The target is uL29, a protein of the large ribosomal subunit, here from a bacterium of the Terrabacteria group. Its binding site is mostly helical, mixing hydrophobic side chains with amides and basic residues.

Target sequence: MAKNKKEKEIKKVVRESETDKIRKMDESMILKQIKELKQELFNLRFQAAVGKLENTASISKTKKQIARMKTVLTERANADKIGGNYGAQ

Starting antibody Fv: VH: EVQLVESGGGLVQPDGSLRLSCAVSGYSDISQSLINWIRQAPGKGLEWVASVLTKRNKFYNPSVKGRITISRDDSKNTFYLQMNSLRAEDTAVYYCARFNVAGARPFDVVWGQGTLVTVSS VL: DIQLTQSPSSLSASVGDRVTITCRASQSISDNDVNWLNWYQQKPGKAPKLLIYAADDLESGVPSRFSGSGSGTDFTLTISSLQPEDFATYYCQQLDDFTFTFGQGTKVEIK

Here is the predicted structure of the unmutated complex.
Amino acid sequence: MAKNKKEKEIKKVVRESETDKIRKMDESMILKQIKELKQELFNLRFQAAVGKLENTASISKTKKQIARMKTVLTERANADKIGGNYGAQ
Amino acid sequence: EVQLVESGGGLVQPDGSLRLSCAVSGYSDISQSLINWIRQAPGKGLEWVASVLTKRNKFYNPSVKGRITISRDDSKNTFYLQMNSLRAEDTAVYYCARFNVAGARPFDVVWGQGTLVTVSS
Amino acid sequence: DIQLTQSPSSLSASVGDRVTITCRASQSISDNDVNWLNWYQQKPGKAPKLLIYAADDLESGVPSRFSGSGSGTDFTLTISSLQPEDFATYYCQQLDDFTFTFGQGTKVEIK
């Protein structure tokens, strides 16, 4: 009884972050999606300006996704430099 | 293919009035268009004049506010710039430019060819 | 309104030169990692042509020698190796407050 509840709680805590999903994407797809998200953000801001945007959290969500994708690109650029200097470390 | 054609330019006297038109073709939903009027005086840079999203959402450069009115006629796919109390410094080529605010295409911008307004006595 | 100041107002350069044009905004036009700035090229008698959107994204069909960078209030357009067809006037435009103000322009001339 208690063991099964603890296992379910452990499984609930283990989940893939949005950034971890992005780390599985190749660089060309990340760059493509950043461009698409910038256009979506532009459109959302215009919809908000005319009072047609019902979910104002959409702007914040779109901004955060762009930031996550740029973070992954930066991590990859830094890892390439570090990997050349440190080998198996 | 989206196309914009400006018209209505010409010679006008100081304190006169002129209405410019921007006819838009090649798409089905003009309600998703942000239309901008941008002008360029001879030998000078680009100056934003006014924008319209809806009949109620209109934006004006402070330098022309009170003399210029932007409007739209969705039944004709046409946008207007009404210019009153014209001055010599209003002499310029007037462009319309459209941003499509619907869809996934990055910054879909189309410019017209421009129409010349000359204000002289 | 957001004021944009370009520098220089004009320059003379030779084919093959690296050209750098700056645009400074009177207030930040950045939204975290998104920059609300476009770059345009204009040749005499023609409407402006979009080169770069969102400060650093190259428009389709624009040669890769064009690039953009910057954030906050300070932005740069770079032409890595100037070509004969690049002699034109360049404008920045802000899209942050939807009044779409332009910089005063930078004319690039043949030396």

All structures and binding effects here are predicted by computation rather than measured. Heavy- and light-chain residues carry the prefixes H: and L:, while target residues have none. Numbering runs sequentially along each chain, without an antibody scheme. Each step makes replacements in the template, the best design so far, and is compared with it.

## Step 1: H:102 and L:30

We begin with H:p.Ala102Glu/L:p.Ser30Gly. H:Ala102 in CDR-H3 grazes Asn43, while L:Ser30 in CDR-L1 has no stable contact.

The interface after these replacements is plausibly more stable, and both enter the template. The glutamate still only grazes Asn43 and the glycine makes no lasting contact, so neither explains the gain directly.

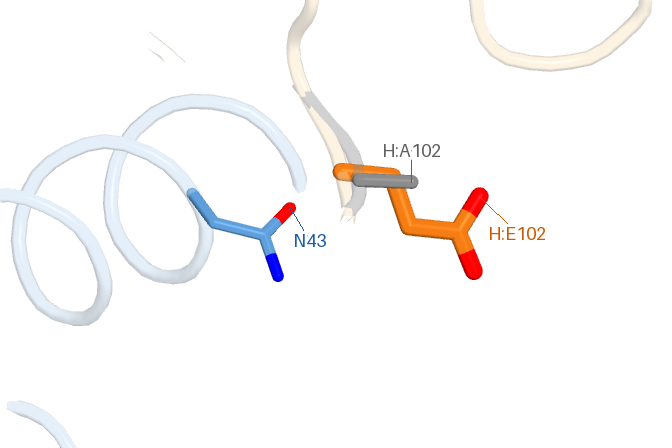
H:p.Ala102Glu beside Asn43, with the old side chain gray, the new one orange and the target blue. These views use one predicted model apiece and draw its polar contacts as dashes; the description keeps to bonds found in a majority of the models.

## Step 2: H:59 and H:103

Next comes H:p.Phe59Tyr/H:p.Gly103Ser, in CDR-H2 and CDR-H3. Neither original residue touches the target consistently.

With this pair, the modelled complex seems much more tightly bound, and both are kept. H:Tyr59 stays out of contact and H:Ser103 brushes Glu40 and Asn43. Elsewhere, H:Val101 gains packing on Phe42, while L:Asp96 loses its salt bridge to Arg45. Serine may restrain a flexible loop, but the two replacements cannot be credited separately.

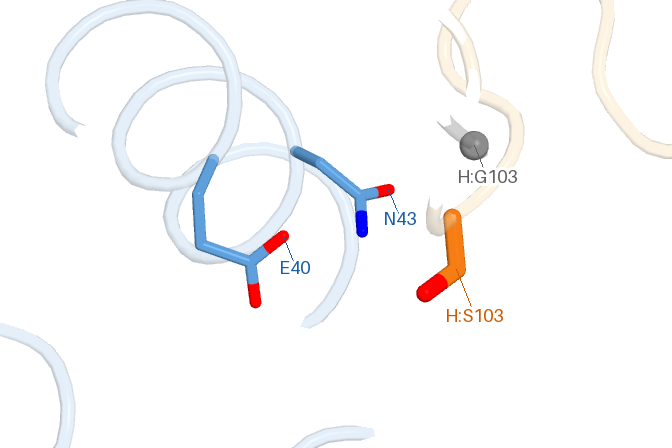
H:p.Gly103Ser with Glu40 and Asn43.

## Step 3: L:36

L:p.Trp36Leu changes a CDR-L1 residue that lies against Leu41, Phe42 and Arg45.

This variant's predicted engagement with the target fades, so the template stands. Leucine reaches Phe42 and Arg45 but misses Leu41, and the binder shifts, losing CDR-H2 packing on Phe46 and Val50. The broad indole ring probably spans a surface that leucine cannot.

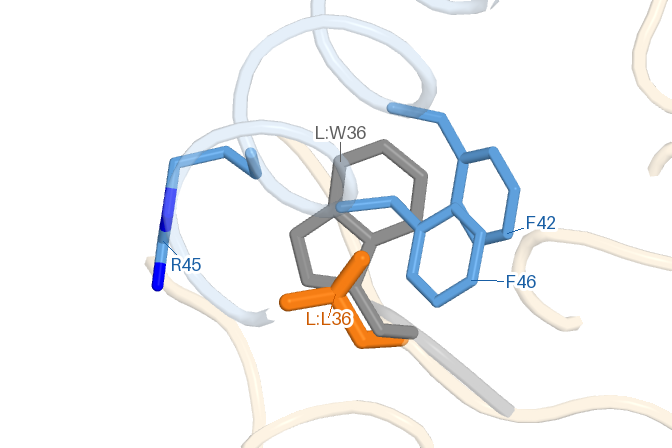
L:p.Trp36Leu with Phe42, Arg45 and Phe46, the old binder overlaid on the new pose.

## Step 4: H:99

In CDR-H3, H:p.Phe99Arg replaces a ring resting on Phe42.

The computed effect on binding is strongly unfavorable, and the replacement is dropped. Arginine still meets Phe42 and adds a hydrogen bond to Asn43, but H:Val101 loses its contact with Phe42. One hydrogen bond probably cannot repay the cost of placing a charge in hydrophobic surroundings.

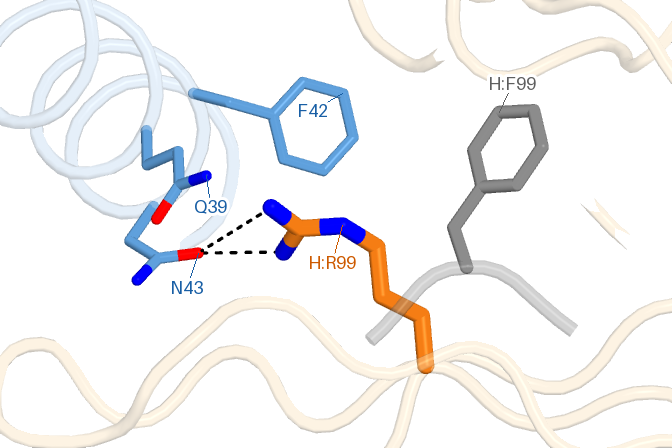
H:p.Phe99Arg with Gln39, Phe42 and Asn43.

## Step 5: L:95

L:p.Leu95Ile alters a CDR-L3 residue that touches Phe42 and makes a backbone hydrogen bond with Arg45.

Here predicted binding holds, leaving the template unchanged. Isoleucine keeps the Phe42 contact without the hydrogen bond, suggesting that hydrophobic bulk matters more here.

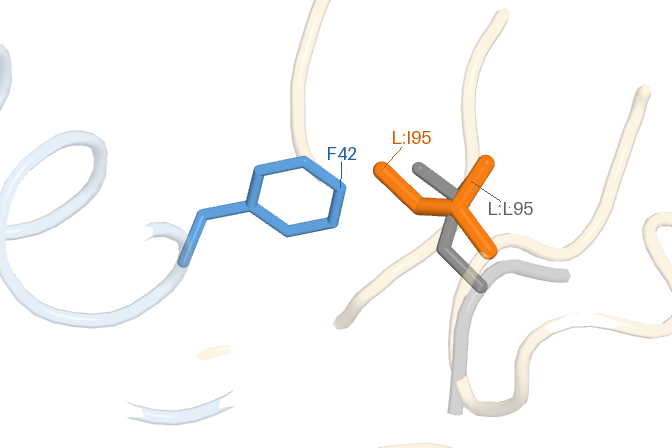
L:p.Leu95Ile beside Phe42.

## Step 6: H:107

H:p.Phe107Leu exchanges a CDR-H3 ring that lies against Gln39 and Phe42.

Expected affinity shows no real departure from the template, which keeps phenylalanine. Leucine only skims Gln39, but H:Asn57 and H:Glu102 gain hydrogen bonds and H:Ser103 settles against Asn43, perhaps compensating.

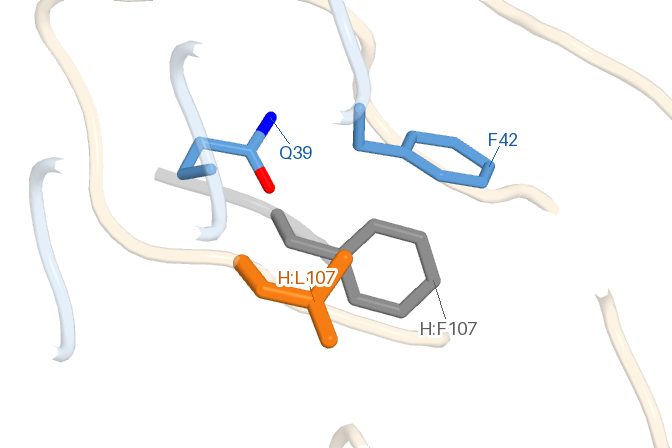
H:p.Phe107Leu with Gln39 and Phe42.

## Step 7: L:59

L:p.Glu59Gln neutralizes a CDR-L2 residue with no persistent target contact.

The resulting interface is plausibly more stable, and L:Gln59 joins the template. It makes no steady contact either, although the H:Glu102 backbone now bonds to Gln39 and H:Ser103 rests on Glu40 and Asn43. The effect appears indirect, and the contacts do not reveal its cause.

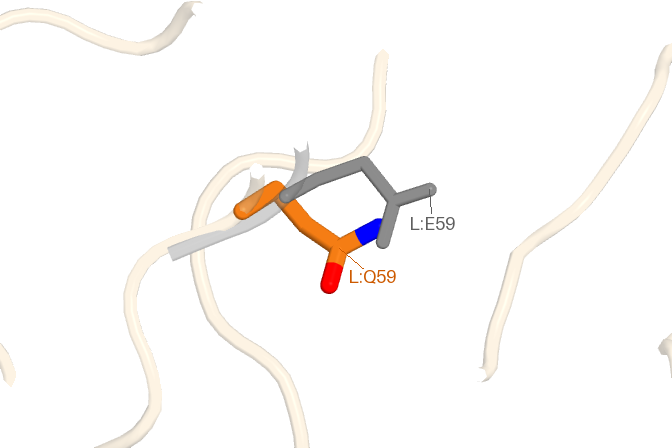
L:p.Glu59Gln, with no target residue near enough to draw.

## Step 8: H:107

H:p.Phe107Leu is now made in the template containing L:Gln59. Here H:Phe107 touches Phe42 and forms a backbone hydrogen bond with Gln39.

With leucine, the modelled complex seems more loosely bound, so phenylalanine stays. H:Leu107 contacts Gln39 and keeps that bond but misses Phe42, while H:Val101 loses its backbone bond to Asn43. Since the same replacement looks neutral in step 6, the cost of losing the ring probably depends on how its neighbors adjust.

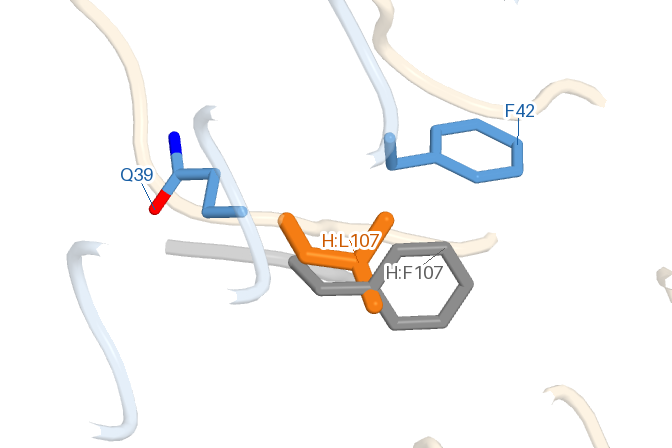
H:p.Phe107Leu in the updated template, with Gln39 and Phe42.

## Step 9: L:36 and L:57

Consider L:p.Trp36Val/L:p.Asp57Glu. The tryptophan covers Leu41, Phe42 and Arg45, and the CDR-L2 aspartate forms a salt bridge with Lys38.

This variant's engagement likely fades sharply in the model, and neither replacement is retained. The pose moves, valine touches only Phe42, and the longer glutamate turns to Lys35 and Gln39. Lost tryptophan coverage would agree with step 3, but the rerouted salt bridge may also contribute.

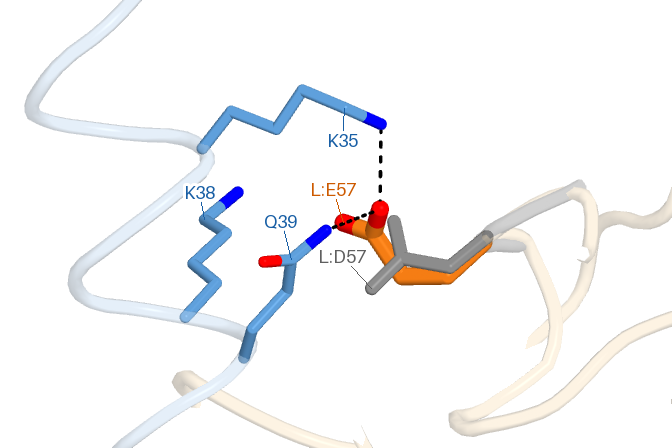
L:p.Asp57Glu with Lys35, Lys38 and Gln39, the old binder overlaid on the new pose.

## Step 10: H:53 and H:100

H:p.Leu53Glu/H:p.Asn100Asp introduces two acids. H:Leu53 in CDR-H2 sits against Phe46 and Val50, and H:Asn100 in CDR-H3 has a backbone hydrogen bond with Gln39.

The predicted effect is strongly unfavorable, and the template stands. The variant cannot be placed reliably on the target, so its contacts are unknown. A carboxylate would suit Phe46 and Val50 poorly, though either replacement could be responsible.

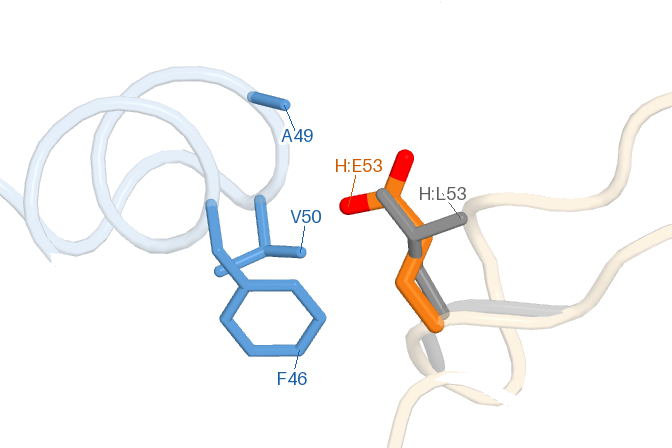
H:p.Leu53Glu with Phe46, Ala49 and Val50, the variant overlaid on the earlier design's pose.

## Step 11: H:54 and L:36

In H:p.Thr54Asn/L:p.Trp36Leu, the CDR-H2 threonine starts against Val50, and the tryptophan against Leu41, Phe42 and Arg45.

Predicted binding worsens greatly, and both are discarded. Asparagine has no stable contact, leucine again misses Leu41, and the binder shifts. Losing threonine's methyl group may add to the penalty seen in step 3, but the templates differ, so its share is uncertain.

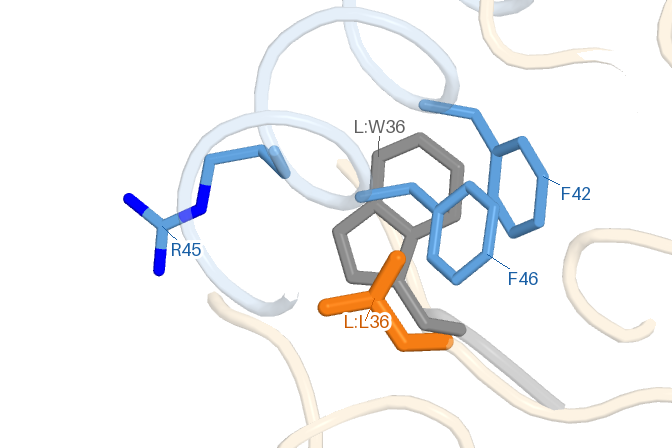
L:p.Trp36Leu with Phe42, Arg45 and Phe46, the old binder overlaid on the new pose.

## Step 12: H:103

H:p.Ser103Thr adds a methyl group to a residue touching Glu40 and Asn43.

Computed affinity stays about level with the template, which retains serine. Threonine makes the same contacts, so either small hydroxyl side chain seems to suit this polar spot.

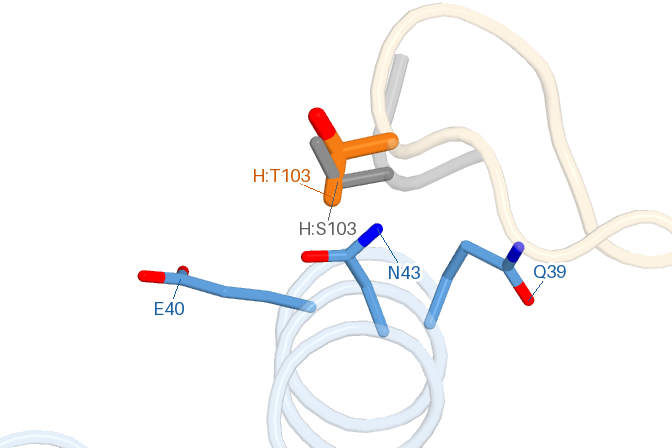
H:p.Ser103Thr with Gln39, Glu40 and Asn43.

## Step 13: H:101

H:p.Val101Ile enlarges a CDR-H3 residue that contacts Phe42 and Phe46 and bonds to Asn43 through its backbone.

The interface is predicted to be far less stable, so valine remains. Isoleucine keeps all these contacts, while H:Leu34 moves from Phe42 to Phe46. Crowding is possible, but the contacts do not account for so large a loss.

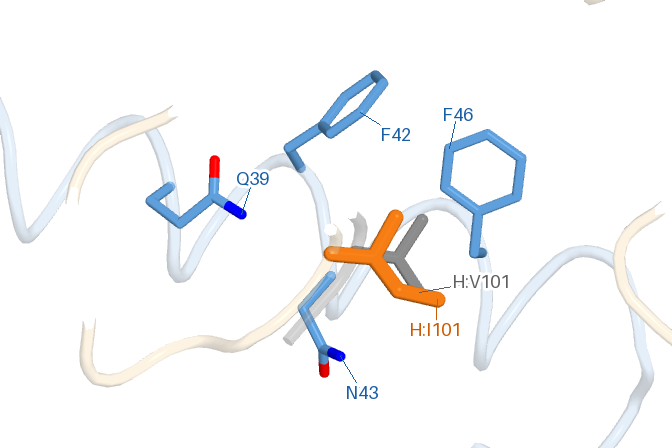
H:p.Val101Ile with Gln39, Phe42, Asn43 and Phe46.

## Step 14: L:33

L:p.Asp33Phe changes a CDR-L1 residue that touches Ala67 and makes a backbone hydrogen bond with Lys70.

With phenylalanine, the modelled complex seems more tightly bound, and this becomes the template. The ring keeps both interactions and adds packing on Lys70, probably along the nonpolar stem of the lysine. CDR-H3 also rearranges, bringing H:Glu102 against Phe46, so the gain may not be wholly local.

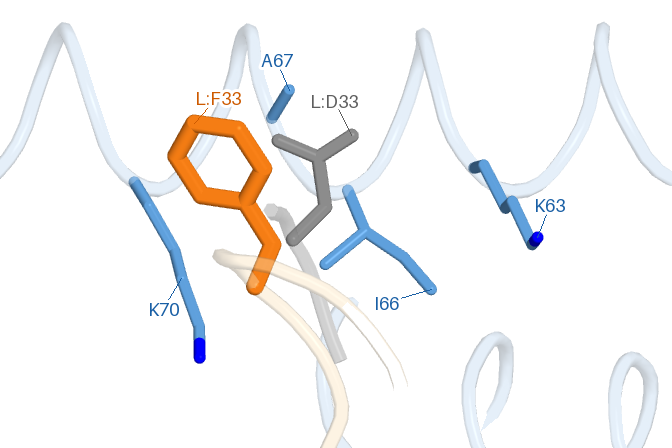
L:p.Asp33Phe with Lys63, Ile66, Ala67 and Lys70.

## Step 15: H:102

H:p.Glu102Ala restores the starting residue. In this template the glutamate lies against Phe46 and Gln47, hydrogen-bonds to Gln47, forms a salt bridge with Lys52 and bonds to Asn43 through its backbone.

The variant's predicted engagement fades, so glutamate stays. Alanine offers only a backbone bond to Gln39. Made alone, this reversal suggests that glutamate's reach and charge matter in the current template, though it does not settle the cause of the gain in step 1.

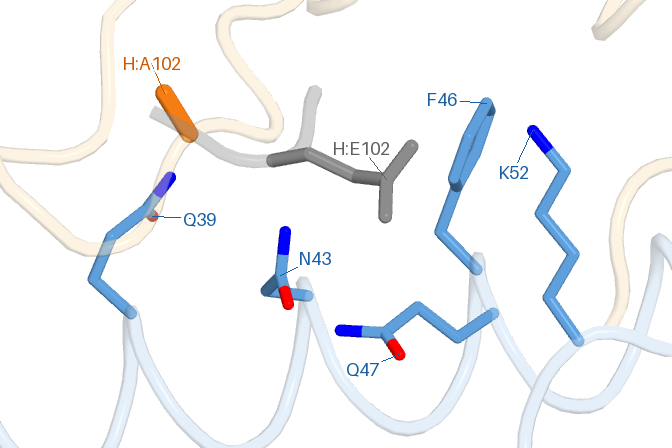
H:p.Glu102Ala with Gln39, Asn43, Phe46, Gln47 and Lys52.

## Step 16: H:107 and L:98

H:p.Phe107Val/L:p.Phe98Leu replaces two rings. H:Phe107 touches Gln39 and Phe42, while L:Phe98 in CDR-L3 nestles among Phe42, Arg45, Phe46 and Ala49.

The computed effect is strongly unfavorable, and neither is adopted. H:Val107 keeps both partners, but L:Leu98 merely grazes Ala49 and Val50. This points toward lost packing at L:98, without separating the two replacements.

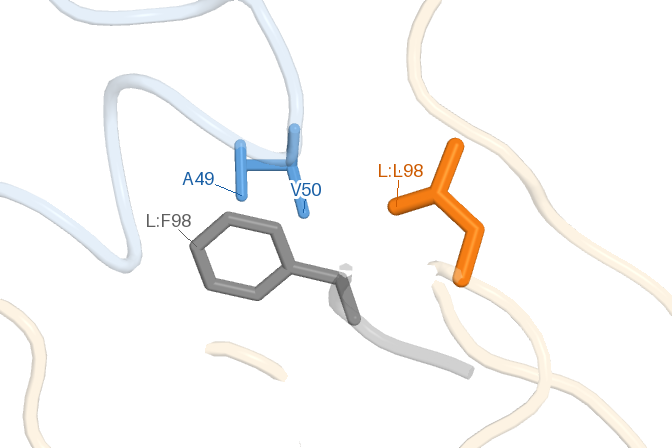
L:p.Phe98Leu with Ala49 and Val50, the old binder overlaid on the new pose.

## Step 17: L:98

L:p.Phe98Arg changes only the ring that contacts Phe42, Arg45, Phe46 and Ala49.

Predicted binding worsens greatly, and the template stands. Arginine touches Ala49 and hydrogen-bonds to its backbone but loses the other partners, and the pose shifts. Since leucine also loses them, the aromatic shape probably matters, and repulsion from Arg45 may add to arginine's penalty.

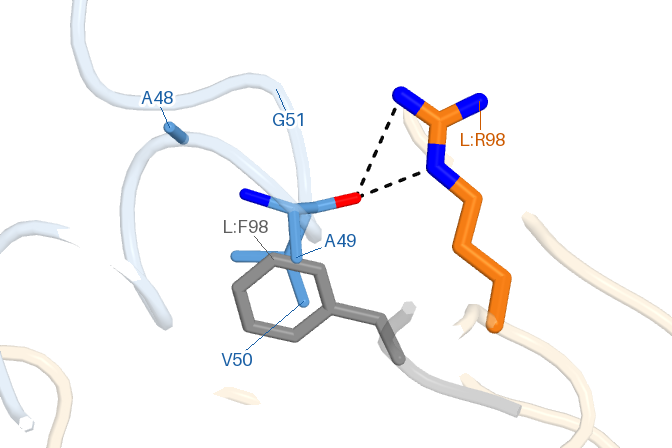
L:p.Phe98Arg with Ala48, Ala49, Val50 and Gly51, the old binder overlaid on the new pose.

## The resulting design

The best design comes from step 14 and carries H:p.Phe59Tyr/H:p.Ala102Glu/H:p.Gly103Ser/L:p.Ser30Gly/L:p.Asp33Phe/L:p.Glu59Gln. It is predicted to bind far better than the starting antibody, with a confidently modelled interface.

Final sequence: VH: EVQLVESGGGLVQPDGSLRLSCAVSGYSDISQSLINWIRQAPGKGLEWVASVLTKRNKYYNPSVKGRITISRDDSKNTFYLQMNSLRAEDTAVYYCARFNVESARPFDVVWGQGTLVTVSS VL: DIQLTQSPSSLSASVGDRVTITCRASQSIGDNFVNWLNWYQQKPGKAPKLLIYAADDLQSGVPSRFSGSGSGTDFTLTISSLQPEDFATYYCQQLDDFTFTFGQGTKVEIK

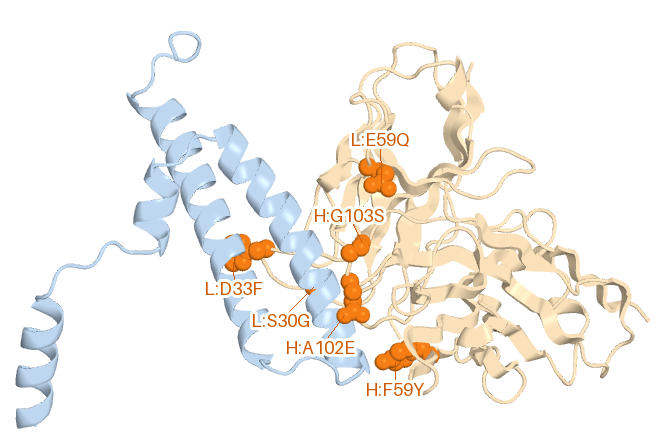
The final complex, with the target pale blue, the binder pale orange and side chains that differ from the start as orange spheres.

## What the target wants

The predictions favor broad nonpolar coverage of Leu41, Phe42, Arg45 and Phe46, with tryptophan at L:36 and phenylalanine at L:98. Phenylalanine is also preferred to arginine at H:99 and, depending on the template, to leucine at H:107. L:95 accepts leucine or isoleucine, whereas H:101 favors valine over isoleucine. H:Leu53 and H:Thr54 cover Val50, though each is tested only in a pair.

Around this core, the predictions favor glutamate at H:102 reaching Gln47 and Lys52, serine or threonine at H:103 beside Asn43, and phenylalanine at L:33 against Ala67 and Lys70. L:Asp56 and L:Asp57 pair with Lys38, and L:Asp31 with Lys63, although none is tested alone. Glutamine at L:59 is favored without a direct contact.

The changes to avoid, on these predictions, are shrinking the central aromatic side chains, enlarging H:Val101 and putting charge against the hydrophobic patch, even when that brings a new hydrogen bond.